# Nanobody recognition of lipoate--protein ligase from Lactobacillaceae

The target is lipoate--protein ligase from Lactobacillaceae; the sequence shown may be one domain of it.

Target sequence: MAQISYTLSNHQLKGIRLSGDLFSNLDRDSFESALIGTVFDQKTISEIITNQLDTAPIMGISADQLTSMLFSSELN

Starting nanobody (VHH), numbered sequentially along the chain: QVQLQESGGGLVQAGGSLRLSCAASGTTSSVLYNGWYRQAPGKQREWVAGINSGGRTNYADFVKGRFTISRDNAKNTVFLQMNSLKPEDTAVYYCNRAERDGYTITIPWGKGTQVTVSS

Predicted complex (target, then binder):
Amino acid sequence: MAQISYTLSNHQLKGIRLSGDLFSNLDRDSFESALIGTVFDQKTISEIITNQLDTAPIMGISADQLTSMLFSSELN
Amino acid sequence: QVQLQESGGGLVQAGGSLRLSCAASGTTSSVLYNGWYRQAPGKQREWVAGINSGGRTNYADFVKGRFTISRDNAKNTVFLQMNSLKPEDTAVYYCNRAERDGYTITIPWGKGTQVTVSS
């Protein structure tokens, strides 16, 4: 099982943590650090995630899918 | 807690078809994504297909229109229709999904179902 937890404050991503079984060589600390402190905007977050996964893909989860999970517009 | 169980695997001759099911129990959270993966002996687990909450589907290149993912939200079940099966499709097939509960996204895995394609 894998888990993604995040926190928002003042329209910014204040924290994000990837834990559990992700089939990837992704450096999770670097991925999280690239996102923390950014404006929580779908375009901005998508560009960062795309750049991070370009060199270390997550098997079966595209940058678009990961971004959509965070912004889940169908939930709102 | 959510548990996923795959079913529908088995032995089939090349050119045949199988329909896999992934049933979820204990689900109370919003489902964002469902995926199918496979793992052949001695190989890494690889992605096969996915379907998002809006119904958009994506497939690995090796599928080439042979497999179709679908979802029945009323039964909390995801399917993988596998047609024109080849011996190289032999693997344990796993499902997963992404669930949202507030600011937490949880990605549980199923236990797998064996698919064996004989020549």

All structures and binding effects described here are computed estimates, not measurements, and would need laboratory confirmation.

## The end of CDR3

The first candidate carries two mutations near the end of the binder's CDR3: isoleucine in place of Thr106 and methionine in place of Ile107. Predicted binding is essentially unchanged, so the starting design remains the parent. Thr106 packs against target Met1, and Ile106 does the same. Ile107 pairs backbone to backbone with target Ala2 and packs on it; Met107 keeps both contacts and also reaches target Ile4 and Leu22. The likely reason for the tolerance is that both positions stay able to make nonpolar contact.

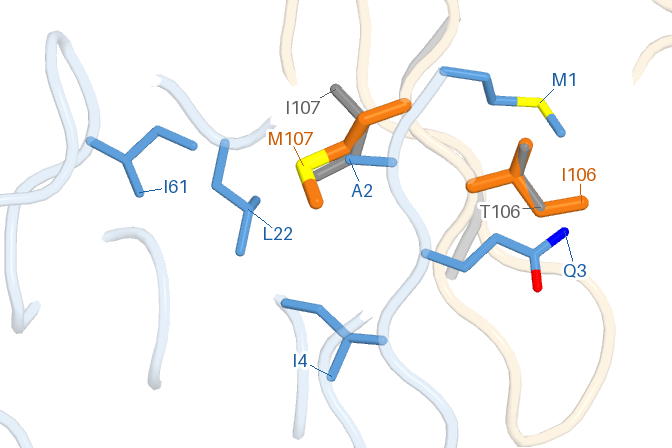
Close-up of isoleucine in place of Thr106 and methionine in place of Ile107, near target Met1, Ala2, Gln3, Ile4, Leu22 and Ile61; old side chains are gray, new ones orange and target residues blue. Throughout, dashed lines are the polar contacts of just the one model drawn; the text counts only contacts that most of the models share.

## The middle of CDR3 and the edge of CDR2

The next candidate has leucine in place of Arg100, in the middle of CDR3. The predicted effect is strongly negative, and the parent stays. In the parent, the Arg100 side chain hydrogen-bonds to target Tyr6 and Ser72 and to the backbone of Met69 and Leu70. With Leu100, the model finds no binding arrangement it can trust. Leucine has neither charge nor hydrogen-bonding groups in its side chain, which probably leaves this polar site unsatisfied.

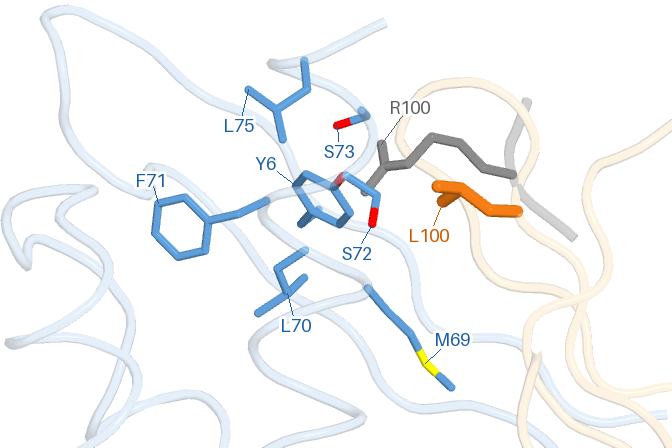
Close-up of leucine in place of Arg100, with target Tyr6, Met69, Leu70 and Ser72 among the residues drawn.

Another candidate pairs serine in place of Asn58, in CDR2, with proline in place of Thr104, in CDR3. It is computed to be far less favorable than the parent, which is kept. Asn58 only brushes target Gln65, while Thr104 packs on target Gln3; no dependable pose emerges for the double mutant. Proline's rigidity may disturb CDR3, but the two mutations are not tested separately.

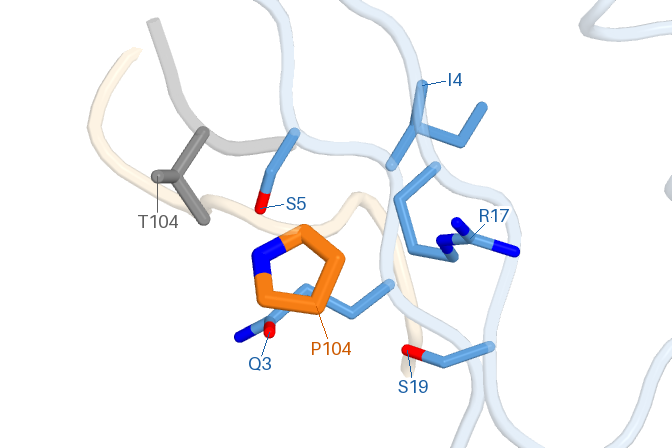
Close-up of proline in place of Thr104, laid onto the earlier design's pose, near target Gln3, Ile4 and Ser5.

## CDR1 and the neighboring loops

Here threonine in place of Ser30, in CDR1, is combined with valine in place of Ile107. Predicted binding is about the same, and the parent is retained. Neither Ser30 nor Thr30 holds a steady contact with the target. Val107 preserves the backbone pairing and packing with target Ala2 and adds contact with Met59. Elsewhere, the binder's Tyr33 and Tyr37 gain contacts with target Ile61 and Met59. Valine is still nonpolar, which plausibly explains why it is accepted at 107.

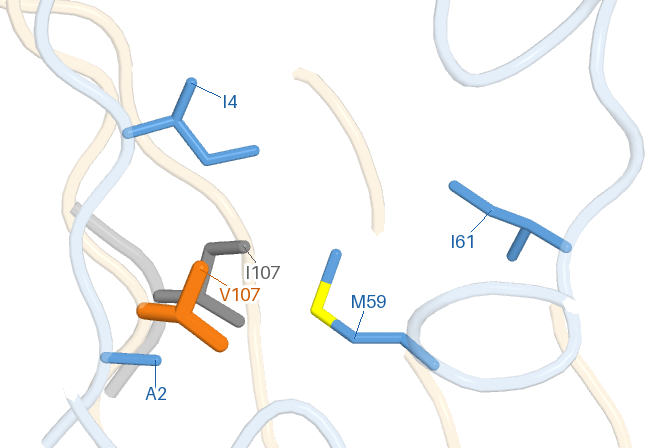
Close-up of valine in place of Ile107, with target Ala2, Ile4, Met59 and Ile61.

Alanine in place of Ser30 is then tried alone. The change is computed to be neutral, leaving the parent as it was. Position 30 has no steady target contact before or after, so losing the serine hydroxyl probably costs nothing at the interface.

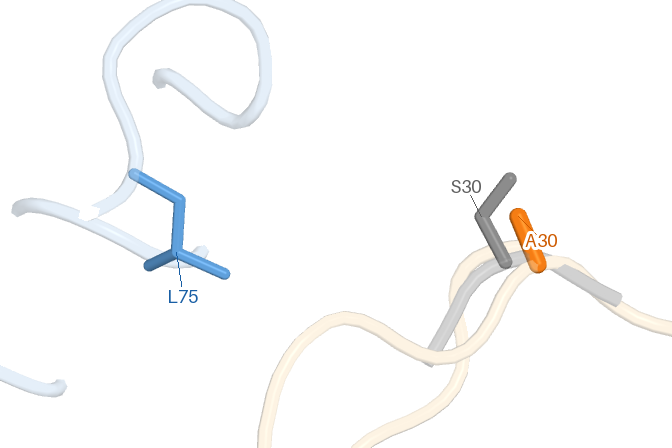
Close-up of alanine in place of Ser30, with target Leu75.

The following candidate joins asparagine in place of Ser53, in CDR2, to valine in place of Arg100. The pair is predicted to impair binding severely, and the parent is unchanged. Ser53 has no steady contact to lose, whereas Arg100 supplies the hydrogen bonds to Tyr6, Ser72 and the target backbone. The modelled complex is not reliable for this pair. Valine's short, uncharged side chain cannot replace those bonds, a likely cause, though Asn53 is not ruled out.

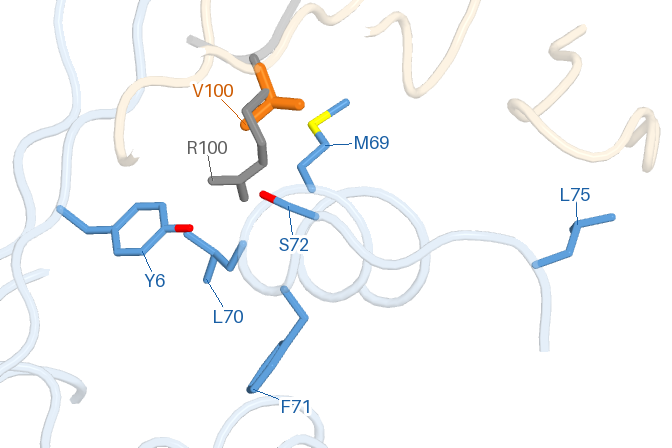
Close-up of valine in place of Arg100, with target Tyr6, Met69, Leu70 and Ser72 among the residues drawn.

## Position 100 and its neighbors in CDR3

Lysine in place of Arg100 is a single mutation. Predicted binding is improved, and this candidate becomes the parent. Lys100 keeps the hydrogen bond and packing with target Tyr6 and the hydrogen bonds to the backbone of Met69 and Leu70. It gives up the contacts with Ser72, and the binder's Tyr33 no longer packs on Met69. Retained length and positive charge probably explain why lysine fits; the contacts do not show why it surpasses arginine.

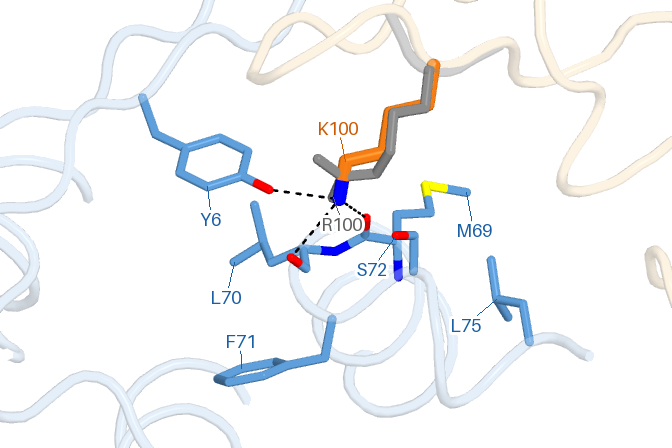
Close-up of lysine in place of Arg100, with target Tyr6, Met69, Leu70 and Ser72 among the residues drawn.

On this new parent, one candidate places glutamate in place of both Lys100 and Thr104. Predicted binding is drastically reduced, so Lys100 and Thr104 stay. The parent's Lys100 bonds to Tyr6 and the target backbone, and Thr104 packs on Gln3; the double mutant yields no trustworthy pose. Reversing the charge at 100 is a plausible problem, but Glu104 may contribute too.

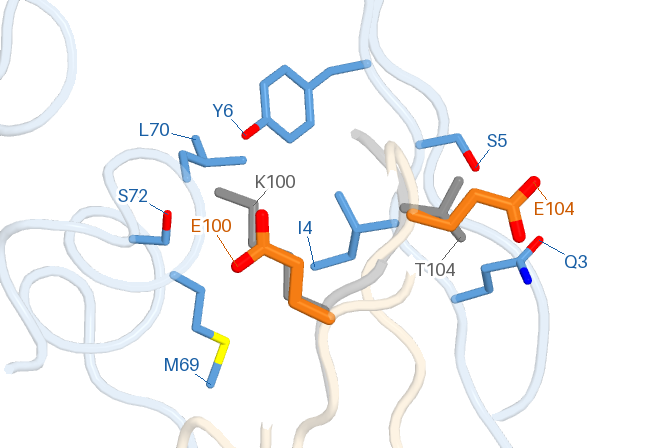
Close-up of glutamate in place of Lys100 and Thr104, laid onto the earlier design's pose, with target Gln3, Ser5, Tyr6 and Met69 among the residues drawn.

Isoleucine in place of Gly102 comes next. It is computed to be unfavorable, and the parent is not replaced. Both Gly102 and Ile102 graze target Tyr6, and the binder's Leu32 even gains packing on Ser72. The contacts therefore do not explain the loss; the greater flexibility of glycine may matter here.

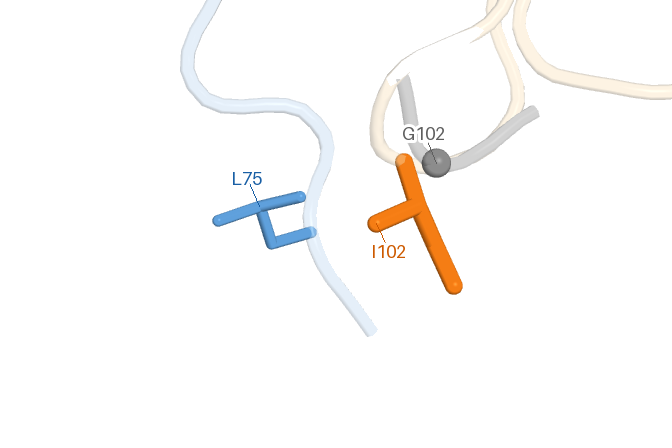
Close-up of isoleucine in place of Gly102, with target Leu75.

## CDR1 against the end of the target chain

Two CDR1 mutations arrive together: proline in place of Ser30 and tyrosine in place of Leu32. The predicted effect is positive and large, and the candidate becomes the new parent. Position 30 still lacks a steady target contact. Leu32 packs on target Met69 and Leu75; Tyr32 packs on Met69 and Ser72 and hydrogen-bonds to Ser72. The binder's Tyr33 also gains contacts with Gln65 and Met69, though some contacts elsewhere are lost. Tyrosine's pairing of an aromatic ring with a hydroxyl seems suited to this mixed surface, but the share owed to Pro30 is unknown.

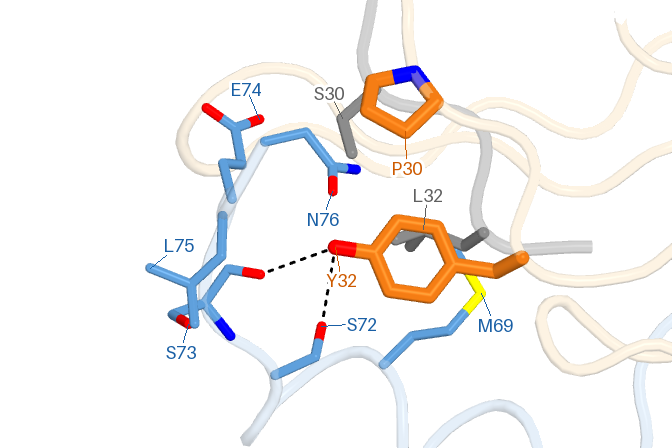
Close-up of proline in place of Ser30 and tyrosine in place of Leu32, with target Met69, Ser72 and Leu75 among the residues drawn.

Back in CDR3, aspartate in place of Lys100 is tested alone. It is predicted to impair binding greatly; the parent keeps its lysine. In this parent, Lys100 hydrogen-bonds to Tyr6 and to the backbone of Met69 and Ser72, and packs on Tyr6 and Met69. Asp100 gives no credible pose, perhaps because it is shorter and carries the opposite charge.

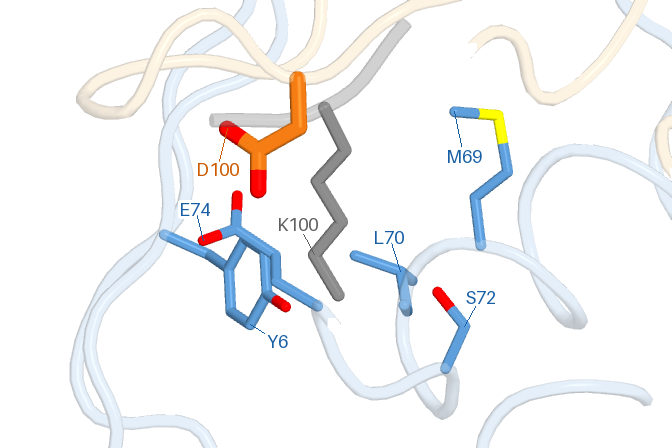
Close-up of aspartate in place of Lys100, laid onto the earlier design's pose, with target Tyr6, Met69, Leu70 and Ser72 among the residues drawn.

## The CDR3 strand

Valine in place of Ile105 removes a single carbon from the side chain. Even so, predicted binding is far lower, and the mutation is not carried forward. Ile105 pairs backbone to backbone with target Ile4 and packs on Ile4, Met69 and Leu70. Val105 keeps the pairing but packs only on Met69. The smaller side chain probably fills this nonpolar pocket less well, although several contacts elsewhere also shift.

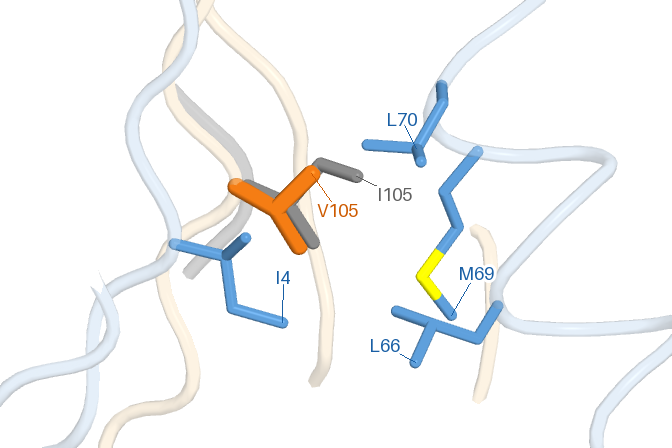
Close-up of valine in place of Ile105, with target Ile4, Leu66, Met69 and Leu70.

A further candidate combines isoleucine in place of Tyr32 with asparagine in place of Thr104. The combination is computed to be highly unfavorable, and the parent remains. Ile32 still packs on target Met69 and Ser72 but loses the hydrogen bond to Ser72, while Asn104 retains Thr104's bond to Ser5. The missing tyrosine hydroxyl is a reasonable suspect, but the pair leaves the cause unresolved.

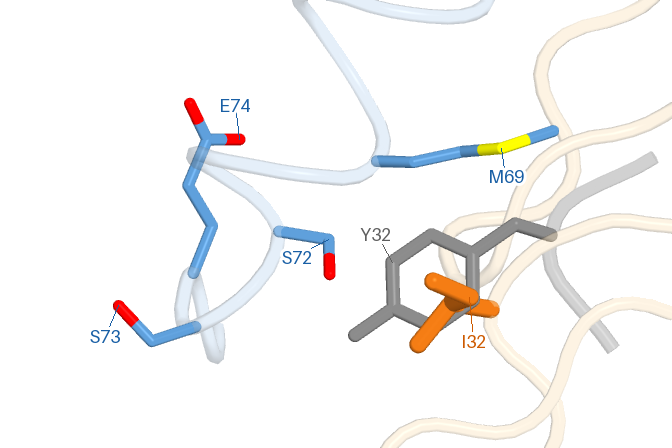
Close-up of isoleucine in place of Tyr32, with target Met69, Ser72, Ser73 and Glu74.

Next, arginine in place of Tyr103 accompanies tryptophan in place of Ile105. Predicted binding is sharply reduced, and neither mutation is kept. Arg103 preserves the backbone pairing with target Tyr6 and the packing on Tyr6 and Leu8. Trp105 also stays paired with Ile4, but exchanges packing on Ile4 and Leu70 for Leu75, and Tyr32 loses its contacts with Met69 and Ser72. Tryptophan's bulk may cause this rearrangement, though Arg103 cannot be excluded.

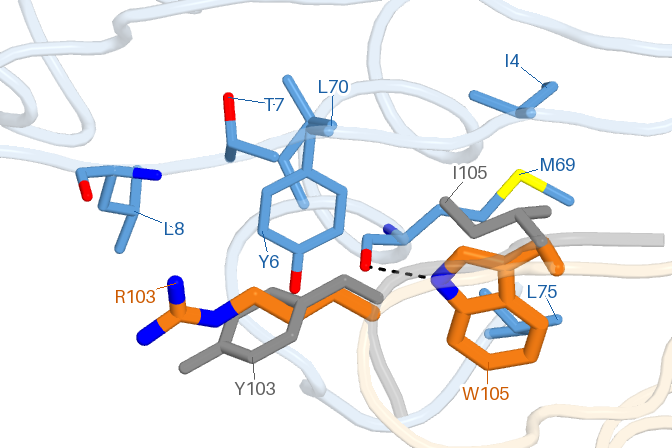
Close-up of arginine in place of Tyr103 and tryptophan in place of Ile105, with target Ile4, Tyr6, Leu8, Met69 and Leu75 among the residues drawn.

Asparagine in place of Thr106 follows as a single mutation. The predicted effect is negative, so Thr106 stays in the parent. Threonine hydrogen-bonds to target Gln3 and packs on Met1 and Gln3; asparagine keeps the bond but loses the packing. Its more polar side chain is probably a poorer partner for Met1.

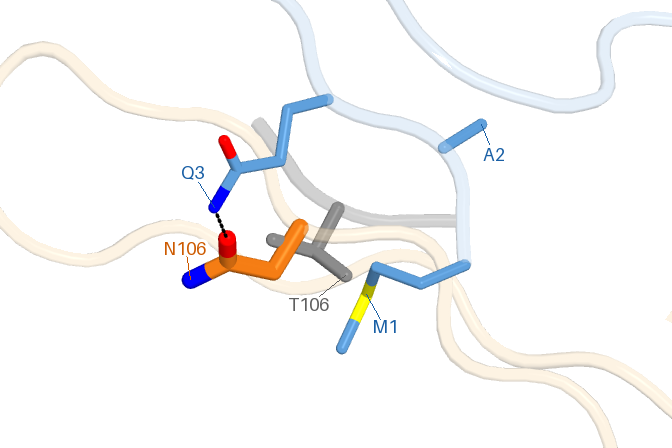
Close-up of asparagine in place of Thr106, with target Met1, Ala2 and Gln3.

## The start of CDR3 and its far end

Leucine in place of Ala98 enlarges a side chain near the start of CDR3. This candidate is predicted to improve binding and becomes the parent. Ala98 packs only on target Met69, whereas Leu98 reaches Ile61, Gln65 and Met69. The larger nonpolar surface is the likely benefit, even though Tyr33 gives up its packing on Met69.

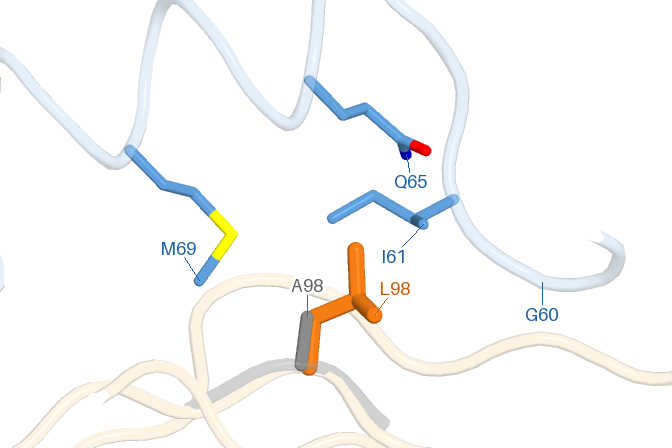
Close-up of leucine in place of Ala98, with target Gly60, Ile61, Gln65 and Met69.

Serine in place of Lys100 is then combined with alanine in place of Ile107. Predicted binding falls steeply, and the parent stands. Lys100 bonds to Tyr6 and the backbone of Met69 and Ser72; Ile107 pairs with Ala2 and packs on Ile61. The double mutant has no pose worth interpreting. Both new side chains are much smaller, which may weaken the interface, but their effects cannot be separated.

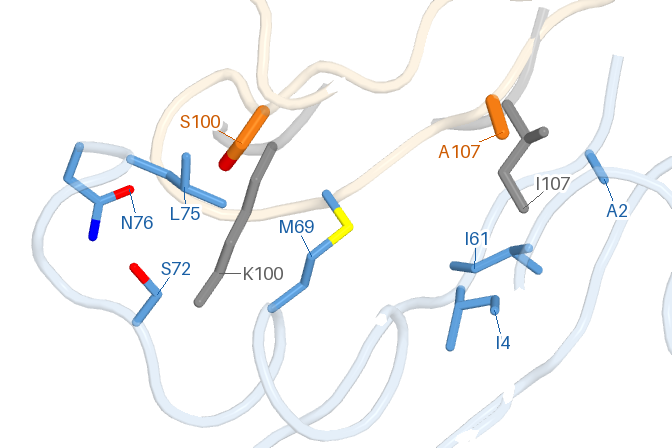
Close-up of serine in place of Lys100 and alanine in place of Ile107, laid onto the earlier design's pose, with target Ala2, Ile61, Met69 and Ser72 among the residues drawn.

## The resulting complex

The best design overall is the parent carrying Pro30, Tyr32, Leu98 and Lys100. Its binding is predicted to be far better than that of the starting nanobody, and its modelled interface is confident.

Final nanobody sequence: QVQLQESGGGLVQAGGSLRLSCAASGTTSPVYYNGWYRQAPGKQREWVAGINSGGRTNYADFVKGRFTISRDNAKNTVFLQMNSLKPEDTAVYYCNRLEKDGYTITIPWGKGTQVTVSS

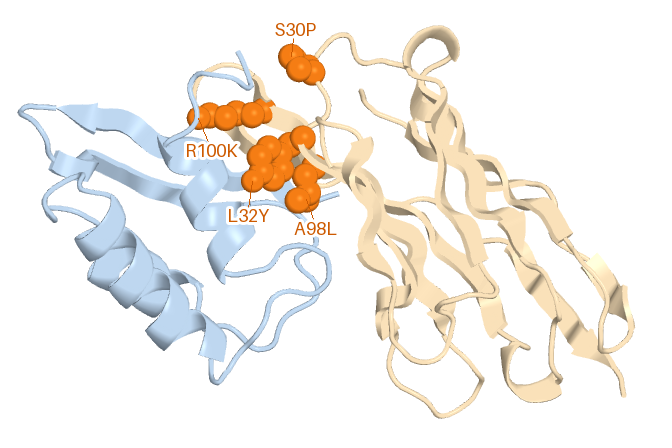
The whole final complex, with the target pale blue, the binder pale orange and the side chains that differ from the start shown as orange spheres.

## What this target wants from a binder

The predictions favor a CDR3 strand that pairs with target Ala2, Ile4 and Tyr6, supported by side chains reaching Met69 and its neighbors. Position 100 calls for a long, positively charged side chain: lysine is favored over arginine, while leucine and aspartate each fare far worse alone. Valine, glutamate and serine also fail there, but only in pairs.

Position 105 favors isoleucine; valine alone is costly, and tryptophan is unfavorable alongside Arg103. Leucine suits position 98, where it covers more nonpolar surface. At 106, threonine is preferable to asparagine, and isoleucine appears tolerable. Position 107 seems to accept nonpolar isoleucine, valine or methionine, while alanine remains unresolved. Glycine is best kept at 102.

In CDR1, tyrosine at 32 looks favorable, with the caveat that it arrived with Pro30. Position 30 itself tolerates alanine. Changes at 104 appear only in poor combinations, so keeping threonine is the cautious choice. Above all, the predictions advise against removing or reversing the positive charge at 100, or trimming the nonpolar side chain at 105.